Our target is a DUF4258 domain-containing protein from Acetobacteraceae: MPLIFKPHAREAMERRSIEPEWVTDTVLHPEWTEVDPIHPERTRSYRAIPELGGRILRVVHWPEGSDIVVLTVFPDRDAEKRRARS

We start from this 67-residue minibinder: SLKKSRYTEAEIHAELSRIYDDFLRERDRLEAAGDAATSADYERAHNKFIDELLRFYEEVEKAQAAQ

In silico complex, binder last:
């Protein structure tokens, strides 16, 4: 399944030195996911990235046909706190 | 057309950067607030950011299609 990065996602990756492989791993092998209850077609996938010091990466994506469209990506410090509680 | 011809790559990058910078500033404020910031605060910032991105992409698509 190819990932299609929106222009913003590519810019965010460059600015934060996020490798495409980390995003791919987060989308395809998330440690957990959340669905936006208002927009259930959007998925938030989360994965700890060792190269980022263990920070959790959040990737916002949705399917379009056989592709996965990635809208944005960023490290999410609050997600680590929420995961530790569960 | 009168005023939206099309967006250059530079204009697209600038607007996407501005939207992202606004979001990162808000996230930084929420993180600095620690436990005072609620999950609802983070959700509100996230949804505003996503909505702004999607509205802008829609504007760009409309402008390019009108060409």
């Amino acid at each position: 399944m190819p990932l299609i990065f929106k222009p913003h996602a590519r810019e965010a990756m460059e600015r934060r030195s996020i490798e495409p492989e980390w995003v791919t791993d987060t989308v395809l092998h998330p440690e957990w996911t959340e669905v936006d209850p208002i927009h259930p077609e959007r998925t938030r996938s989360y994965r700890a990235i060792p190269e980022l010091g263990g920070r959790i990466l959040r990737v916002v994506h949705w399917p379009e046909g056989s592709d996965i469209v990635v809208l944005t990506v960023f490290p999410d410090r609050d997600a680590e706190k929420r995961r530790a509680r569960s | 057309s009168l005023k939206k011809s099309r967006y250059t790559e530079a204009e697209i990058h600038a607007e996407l950067s501005r939207i992202y910078d606004d979001f990162l500033r808000e996230r930084d404020r929420l993180e600095a607030a620690g436990d005072a910031a609620t999950s609802a605060d983070y959700e509100r910032a996230h949804n505003k950011f996503i909505d702004e991105l999607l509205r802008f992409y829609e504007e760009v698509e409309k402008a390019q299609a009108a060409q």

The site on the target is rich in positive charge. Its helices present His8, Arg15 and Arg16, as well as Arg77, Asp78 and Arg85. Its strands offer Leu71, Thr72 and Phe74 alongside Arg44 and Arg58, while loops add Lys6 and Arg42. The binder meets this surface with two helices.

All structures and binding effects here are computed, and none has been tested experimentally. Each design edits the best binder so far, which we call the baseline.

We begin in the binder's second helix: glutamate 43 to arginine, aspartate 51 to serine and leucine 53 to tryptophan. Glu43 forms a salt bridge with target Arg44, Asp51 grazes His39 and Arg42, and Leu53 rests against His8 and Leu71. Together, these edits are a predicted setback for binding. The variant cannot be placed reliably, though charge repulsion at 43 and crowding at 53 are plausible causes.

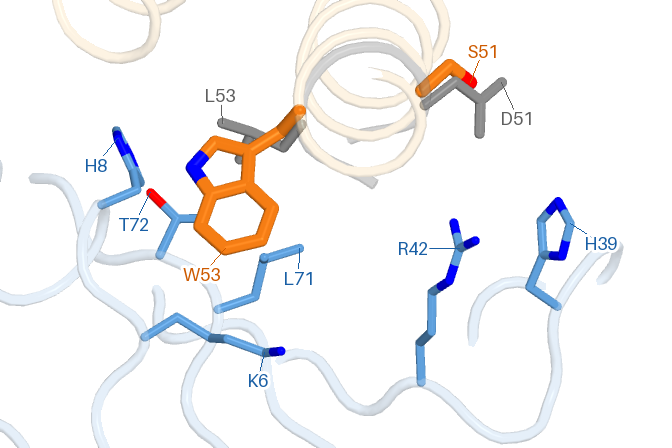
Leucine 53 to tryptophan and aspartate 51 to serine are overlaid on the baseline pose, old side chains gray and new orange, with target residues including His8, Arg42 and Leu71 blue. The close-ups each come from a single predicted structure, whose polar contacts are dashed; the text goes by what most predictions agree on, which may be fewer bonds.

In the same helix, we try tyrosine 42 to aspartate, histidine 46 to glutamine and aspartate 51 to leucine. Tyr42 lies against target Asp78, His46 hydrogen-bonds to Arg44 and Arg58, and Asp51 is peripheral. These edits are expected to impair binding. No dependable structure emerges, but an acid beside target Asp78 could contribute.

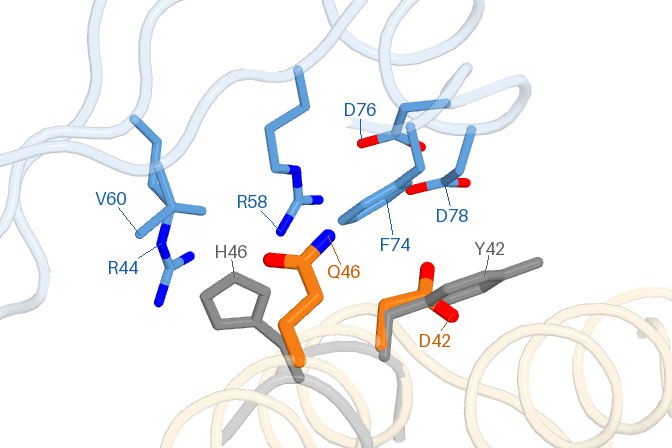
Histidine 46 to glutamine and tyrosine 42 to aspartate are overlaid near target Arg44, Arg58 and Asp78.

Now take leucine 16 to tyrosine, in the first helix, where the leucine touches target Pro7 and His8. The prediction is a looser complex than the baseline. The new contacts are uncertain; perhaps the larger ring does not fit.

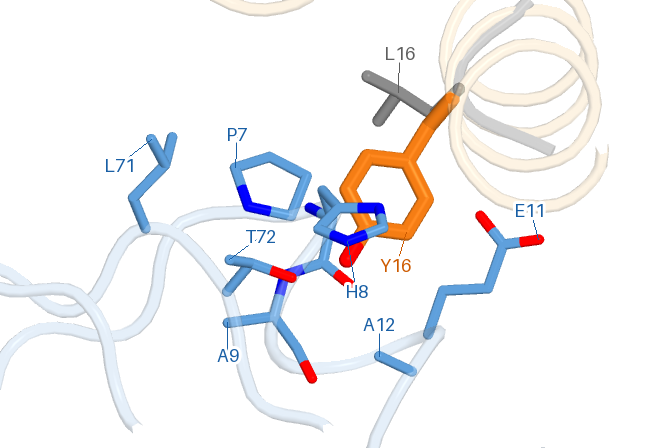
Leucine 16 to tyrosine is overlaid near target Pro7, His8 and Glu11.

One turn along comes tyrosine 20 to isoleucine. The tyrosine spans target His8, Ala12 and Arg15. With this edit, the binder's modeled hold loosens. The geometry is unresolved, but a short, branched side chain probably cannot cover the same surface.

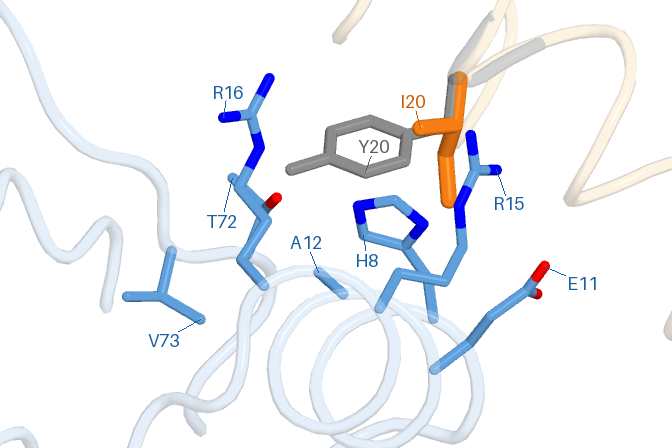
Tyrosine 20 to isoleucine is overlaid near target His8, Ala12 and Arg15.

What about leucine 53 to proline, facing target His8 and Leu71? Of the two, the baseline is the better predicted binder. We have no trustworthy pose, but proline lacks a backbone amide hydrogen and likely disturbs the second helix.

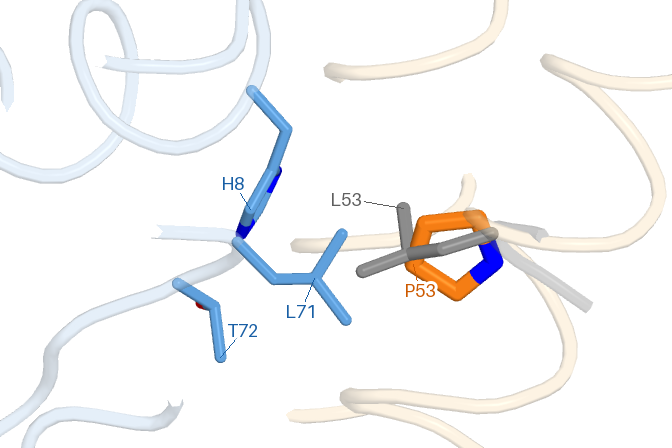
Leucine 53 to proline is overlaid near target His8, Leu71 and Thr72.

Next is histidine 13 to lysine, at a first-helix position that only brushes target Glu11. The expected effect on affinity is detrimental. Lysine near glutamate sounds attractive, and without a reliable structure the contacts do not explain this result.

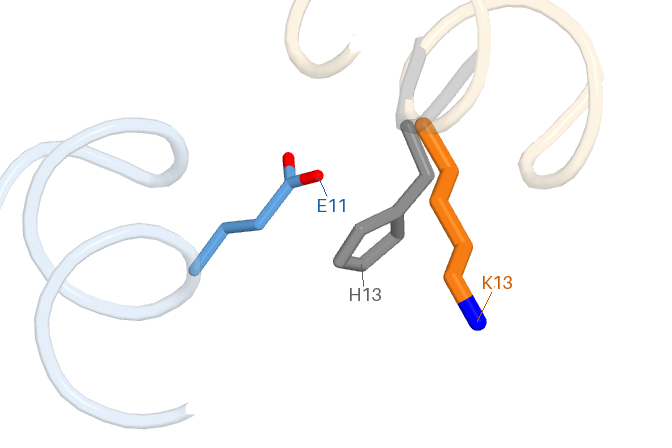
Histidine 13 to lysine is overlaid beside target Glu11.

We pair histidine 46 to tyrosine with phenylalanine 49 to threonine. From the second helix, His46 engages target Arg44 and Arg58, while Phe49 covers His8 and Thr72. In this binder, the pair is a computed setback. Its placement is unclear; losing the ring at 49 may matter, but we cannot separate the edits.

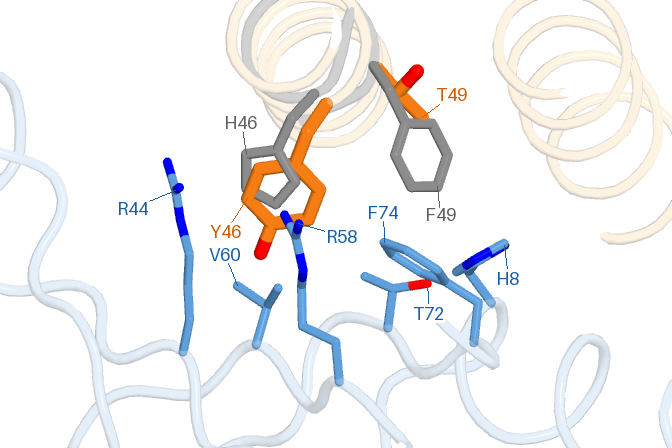
Histidine 46 to tyrosine and phenylalanine 49 to threonine are overlaid near target His8, Arg44, Arg58 and Thr72.

Back in the first helix, we change arginine 27 to aspartate. The arginine leans on target Phe74. This edit greatly improves predicted binding, and it enters the baseline. Asp27 forms a salt bridge with target Arg77, suggesting that an acid suits these positive surroundings much better than another arginine.

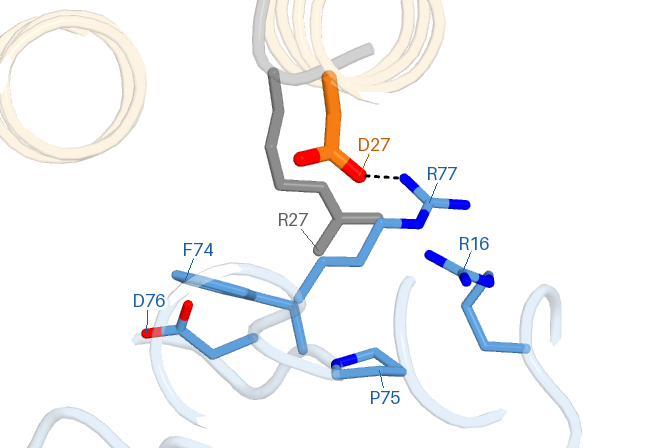
Arginine 27 to aspartate is shown with target Arg16, Phe74 and Arg77.

Along the second helix, we try serine 39 to aspartate, leucine 54 to aspartate and tyrosine 57 to aspartate. Ser39 hydrogen-bonds to target Asp78, and Leu54 contacts Arg42, Trp62 and Leu71. Tyr57 touches target Lys6, Pro7 and Leu71 and bonds to the His8 backbone. In the prediction, this design is about level with the baseline, which stays. Asp39, Asp54 and Asp57 form salt bridges with target Arg85, Arg42 and Lys6, respectively. Lost packing, and Asp39's closeness to target Asp78, may offset those gains.

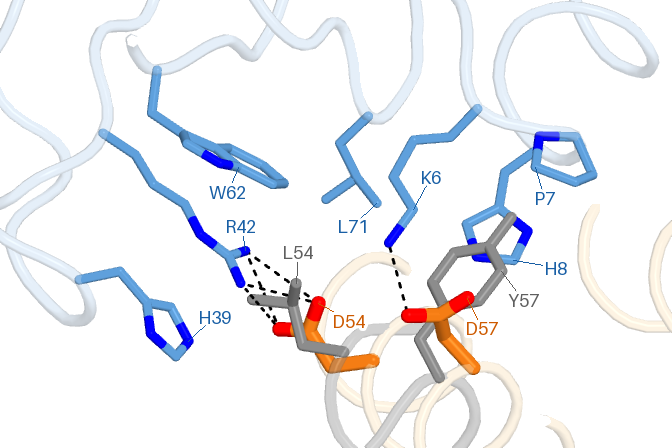
Leucine 54 to aspartate and tyrosine 57 to aspartate appear with target Lys6, Arg42 and Leu71.

Consider phenylalanine 49 to tyrosine, where the ring now sits against target His8, Thr72 and Phe74. With this edit, the modeled hold tightens, and we keep it. Tyrosine preserves that packing and adds hydrogen bonds to His8 and Thr72. Its hydroxyl seems to satisfy polar groups that phenylalanine could only cover.

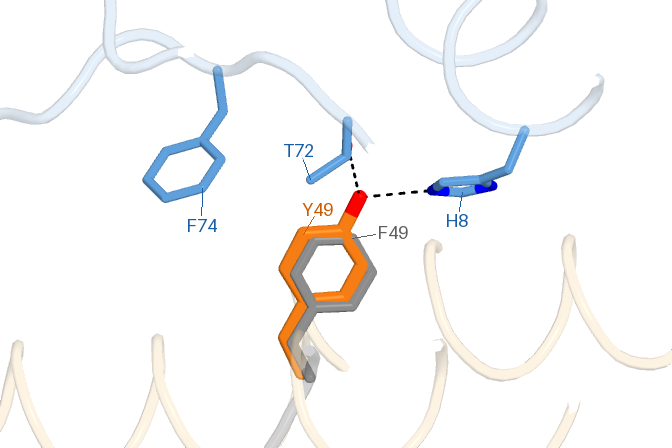
Phenylalanine 49 to tyrosine is shown with target His8, Thr72 and Phe74.

Now we combine serine 39 to aspartate with leucine 53 to isoleucine. Ser39 bonds to target Asp78, and Leu53 touches His8, Leu71 and Thr72. Of the two designs, the variant is the better predicted binder, so both edits carry forward. Asp39 pairs with target Arg85 and lies against Arg82, while Ile53 retains His8 and Leu71. Those arginines may outweigh repulsion from target Asp78, although neither edit is tested alone.

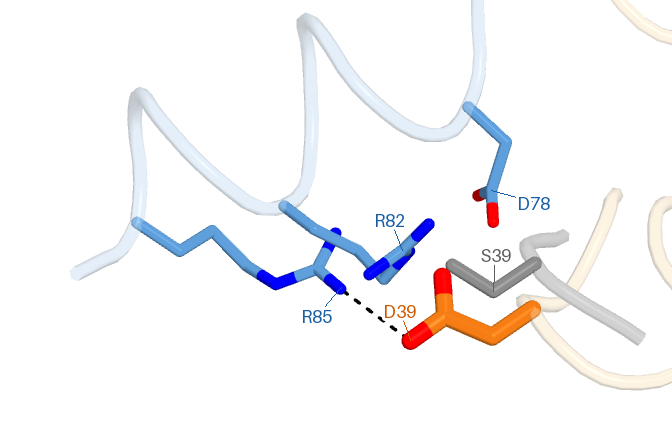
Serine 39 to aspartate is shown with target Asp78, Arg82 and Arg85.

The next design has tyrosine 20 to phenylalanine, isoleucine 53 to valine and tyrosine 57 to phenylalanine. All three old residues contact target His8, Tyr57 through a bond to its backbone; Tyr20 also reaches Arg15, and the others Leu71. The computed effect on affinity is strongly detrimental. Lacking a credible pose, we can only suspect the missing hydroxyls and reduced packing.

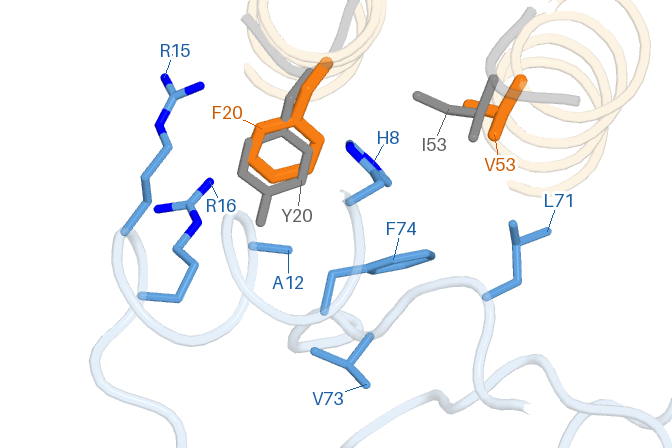
Tyrosine 20 to phenylalanine and isoleucine 53 to valine appear with target His8, Arg15 and Leu71.

Then comes tyrosine 57 to alanine, alone. The tyrosine rests on target Lys6 and Leu71 and bonds to the His8 backbone. This edit is a large predicted setback. The new arrangement is uncertain, but alanine presumably offers little in exchange for those contacts, whereas aspartate here could pair with target Lys6.

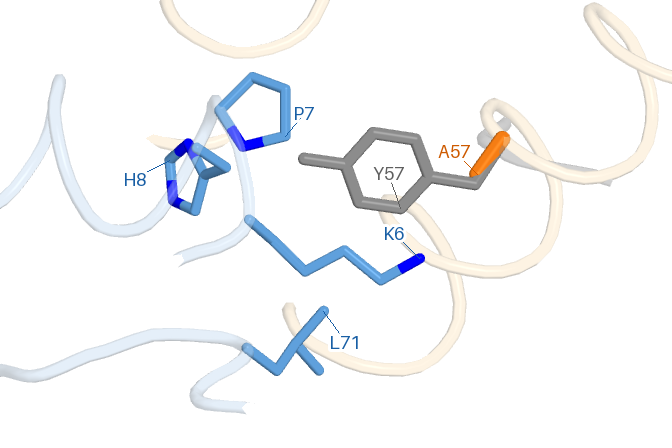
Tyrosine 57 to alanine is overlaid near target Lys6, His8 and Leu71.

We now combine histidine 46 to tyrosine, leucine 54 to aspartate and tyrosine 57 to aspartate. His46 contacts target Arg58 and Phe74; Leu54 meets Arg42, Trp62 and Leu71; Tyr57 engages Lys6, His8 and Leu71. Introduced together, they improve predicted binding and join the baseline. Tyr46 hydrogen-bonds to target Asp36 and spreads across Arg44, Arg58, Val60 and Phe74. Asp54 pairs with target Arg42, while Asp57 pairs with Lys6 and bonds to His8. Broader ring packing and matched charges probably both contribute. Each edit appeared earlier in a design we did not keep, so a group's result need not apply to each member.

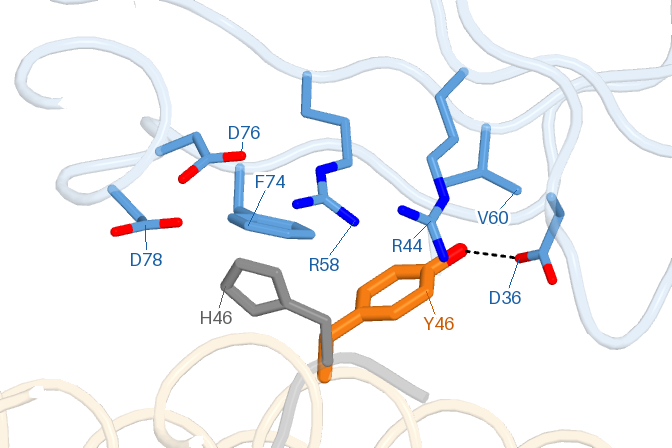
Histidine 46 to tyrosine is shown with target Asp36, Arg44, Arg58 and Phe74.

Still in the second helix, we try isoleucine 50 to leucine, isoleucine 53 to threonine and phenylalanine 56 to tyrosine. Ile53 nestles against target His8, Leu71 and Thr72, whereas Ile50 only skims residues around Leu71 and Phe56 hardly reaches His8. We expect a far looser complex than the baseline. No pose is convincing, but added polarity at 53 is one possible cause.

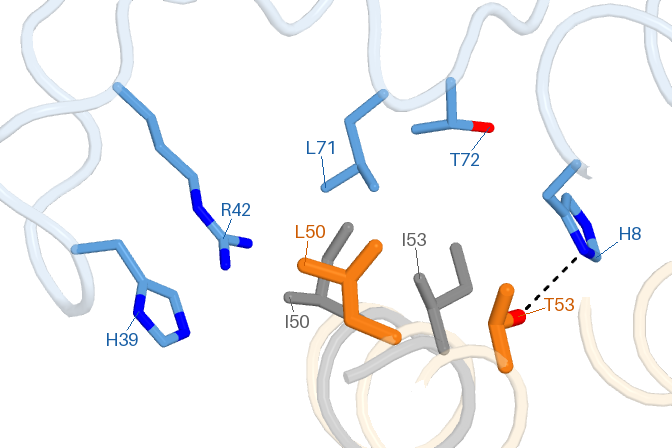
Isoleucine 53 to threonine and isoleucine 50 to leucine appear with target His8, Leu71 and Thr72.

Now take aspartate 39 to serine with isoleucine 53 to leucine, restoring the starting residues. Asp39 pairs with target Arg85, and Ile53 touches His8, Leu71 and Thr72. With these edits, the modeled hold loosens sharply. Ser39 bonds to target Asp78 but gives up the salt bridge, and Leu53 misses Thr72. Either loss could matter.

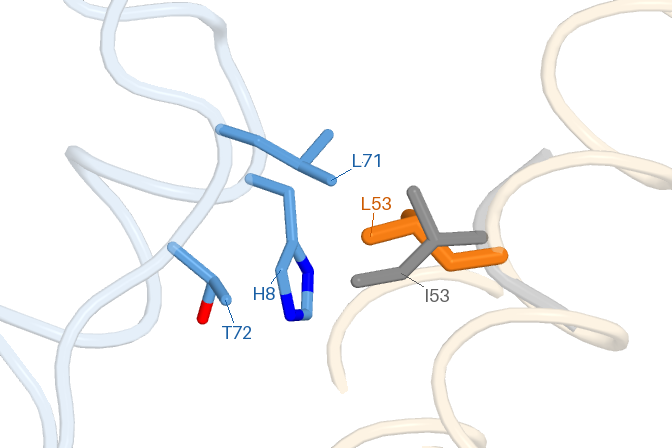
Isoleucine 53 to leucine is shown with target His8, Leu71 and Thr72.

The best design overall, predicted to bind far better than the start, carries Asp27, Asp39, Tyr46, Tyr49, Ile53, Asp54 and Asp57: SLKKSRYTEAEIHAELSRIYDDFLREDDRLEAAGDAATDADYERAYNKYIDEIDRFDEEVEKAQAAQ

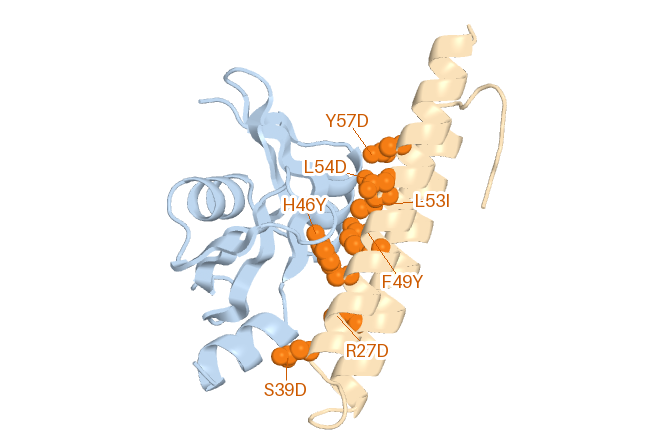
The whole complex shows the target pale blue, the binder pale orange and the changed side chains as orange spheres.

So what does this target want? The predictions favor acids facing its basic residues: binder positions 21, 39, 43, 54 and 57 opposite target Arg15, Arg85, Arg44, Arg42 and Lys6, respectively. They also favor aspartate at 27, although in the final model binder Glu31 makes the bridge to target Arg77.

Among those charges, they favor binder tyrosines at 20, 46 and 49, which both pack and hydrogen-bond, with Leu16 and Ile53 supplying aliphatic contact around target His8. They argue against a bulky ring at 16, lysine at 13, losing the ring at 20, proline at 53 and alanine at 57. The case against tryptophan, valine or threonine at 53, or a positive charge at 43, is less certain, because those edits always come with others.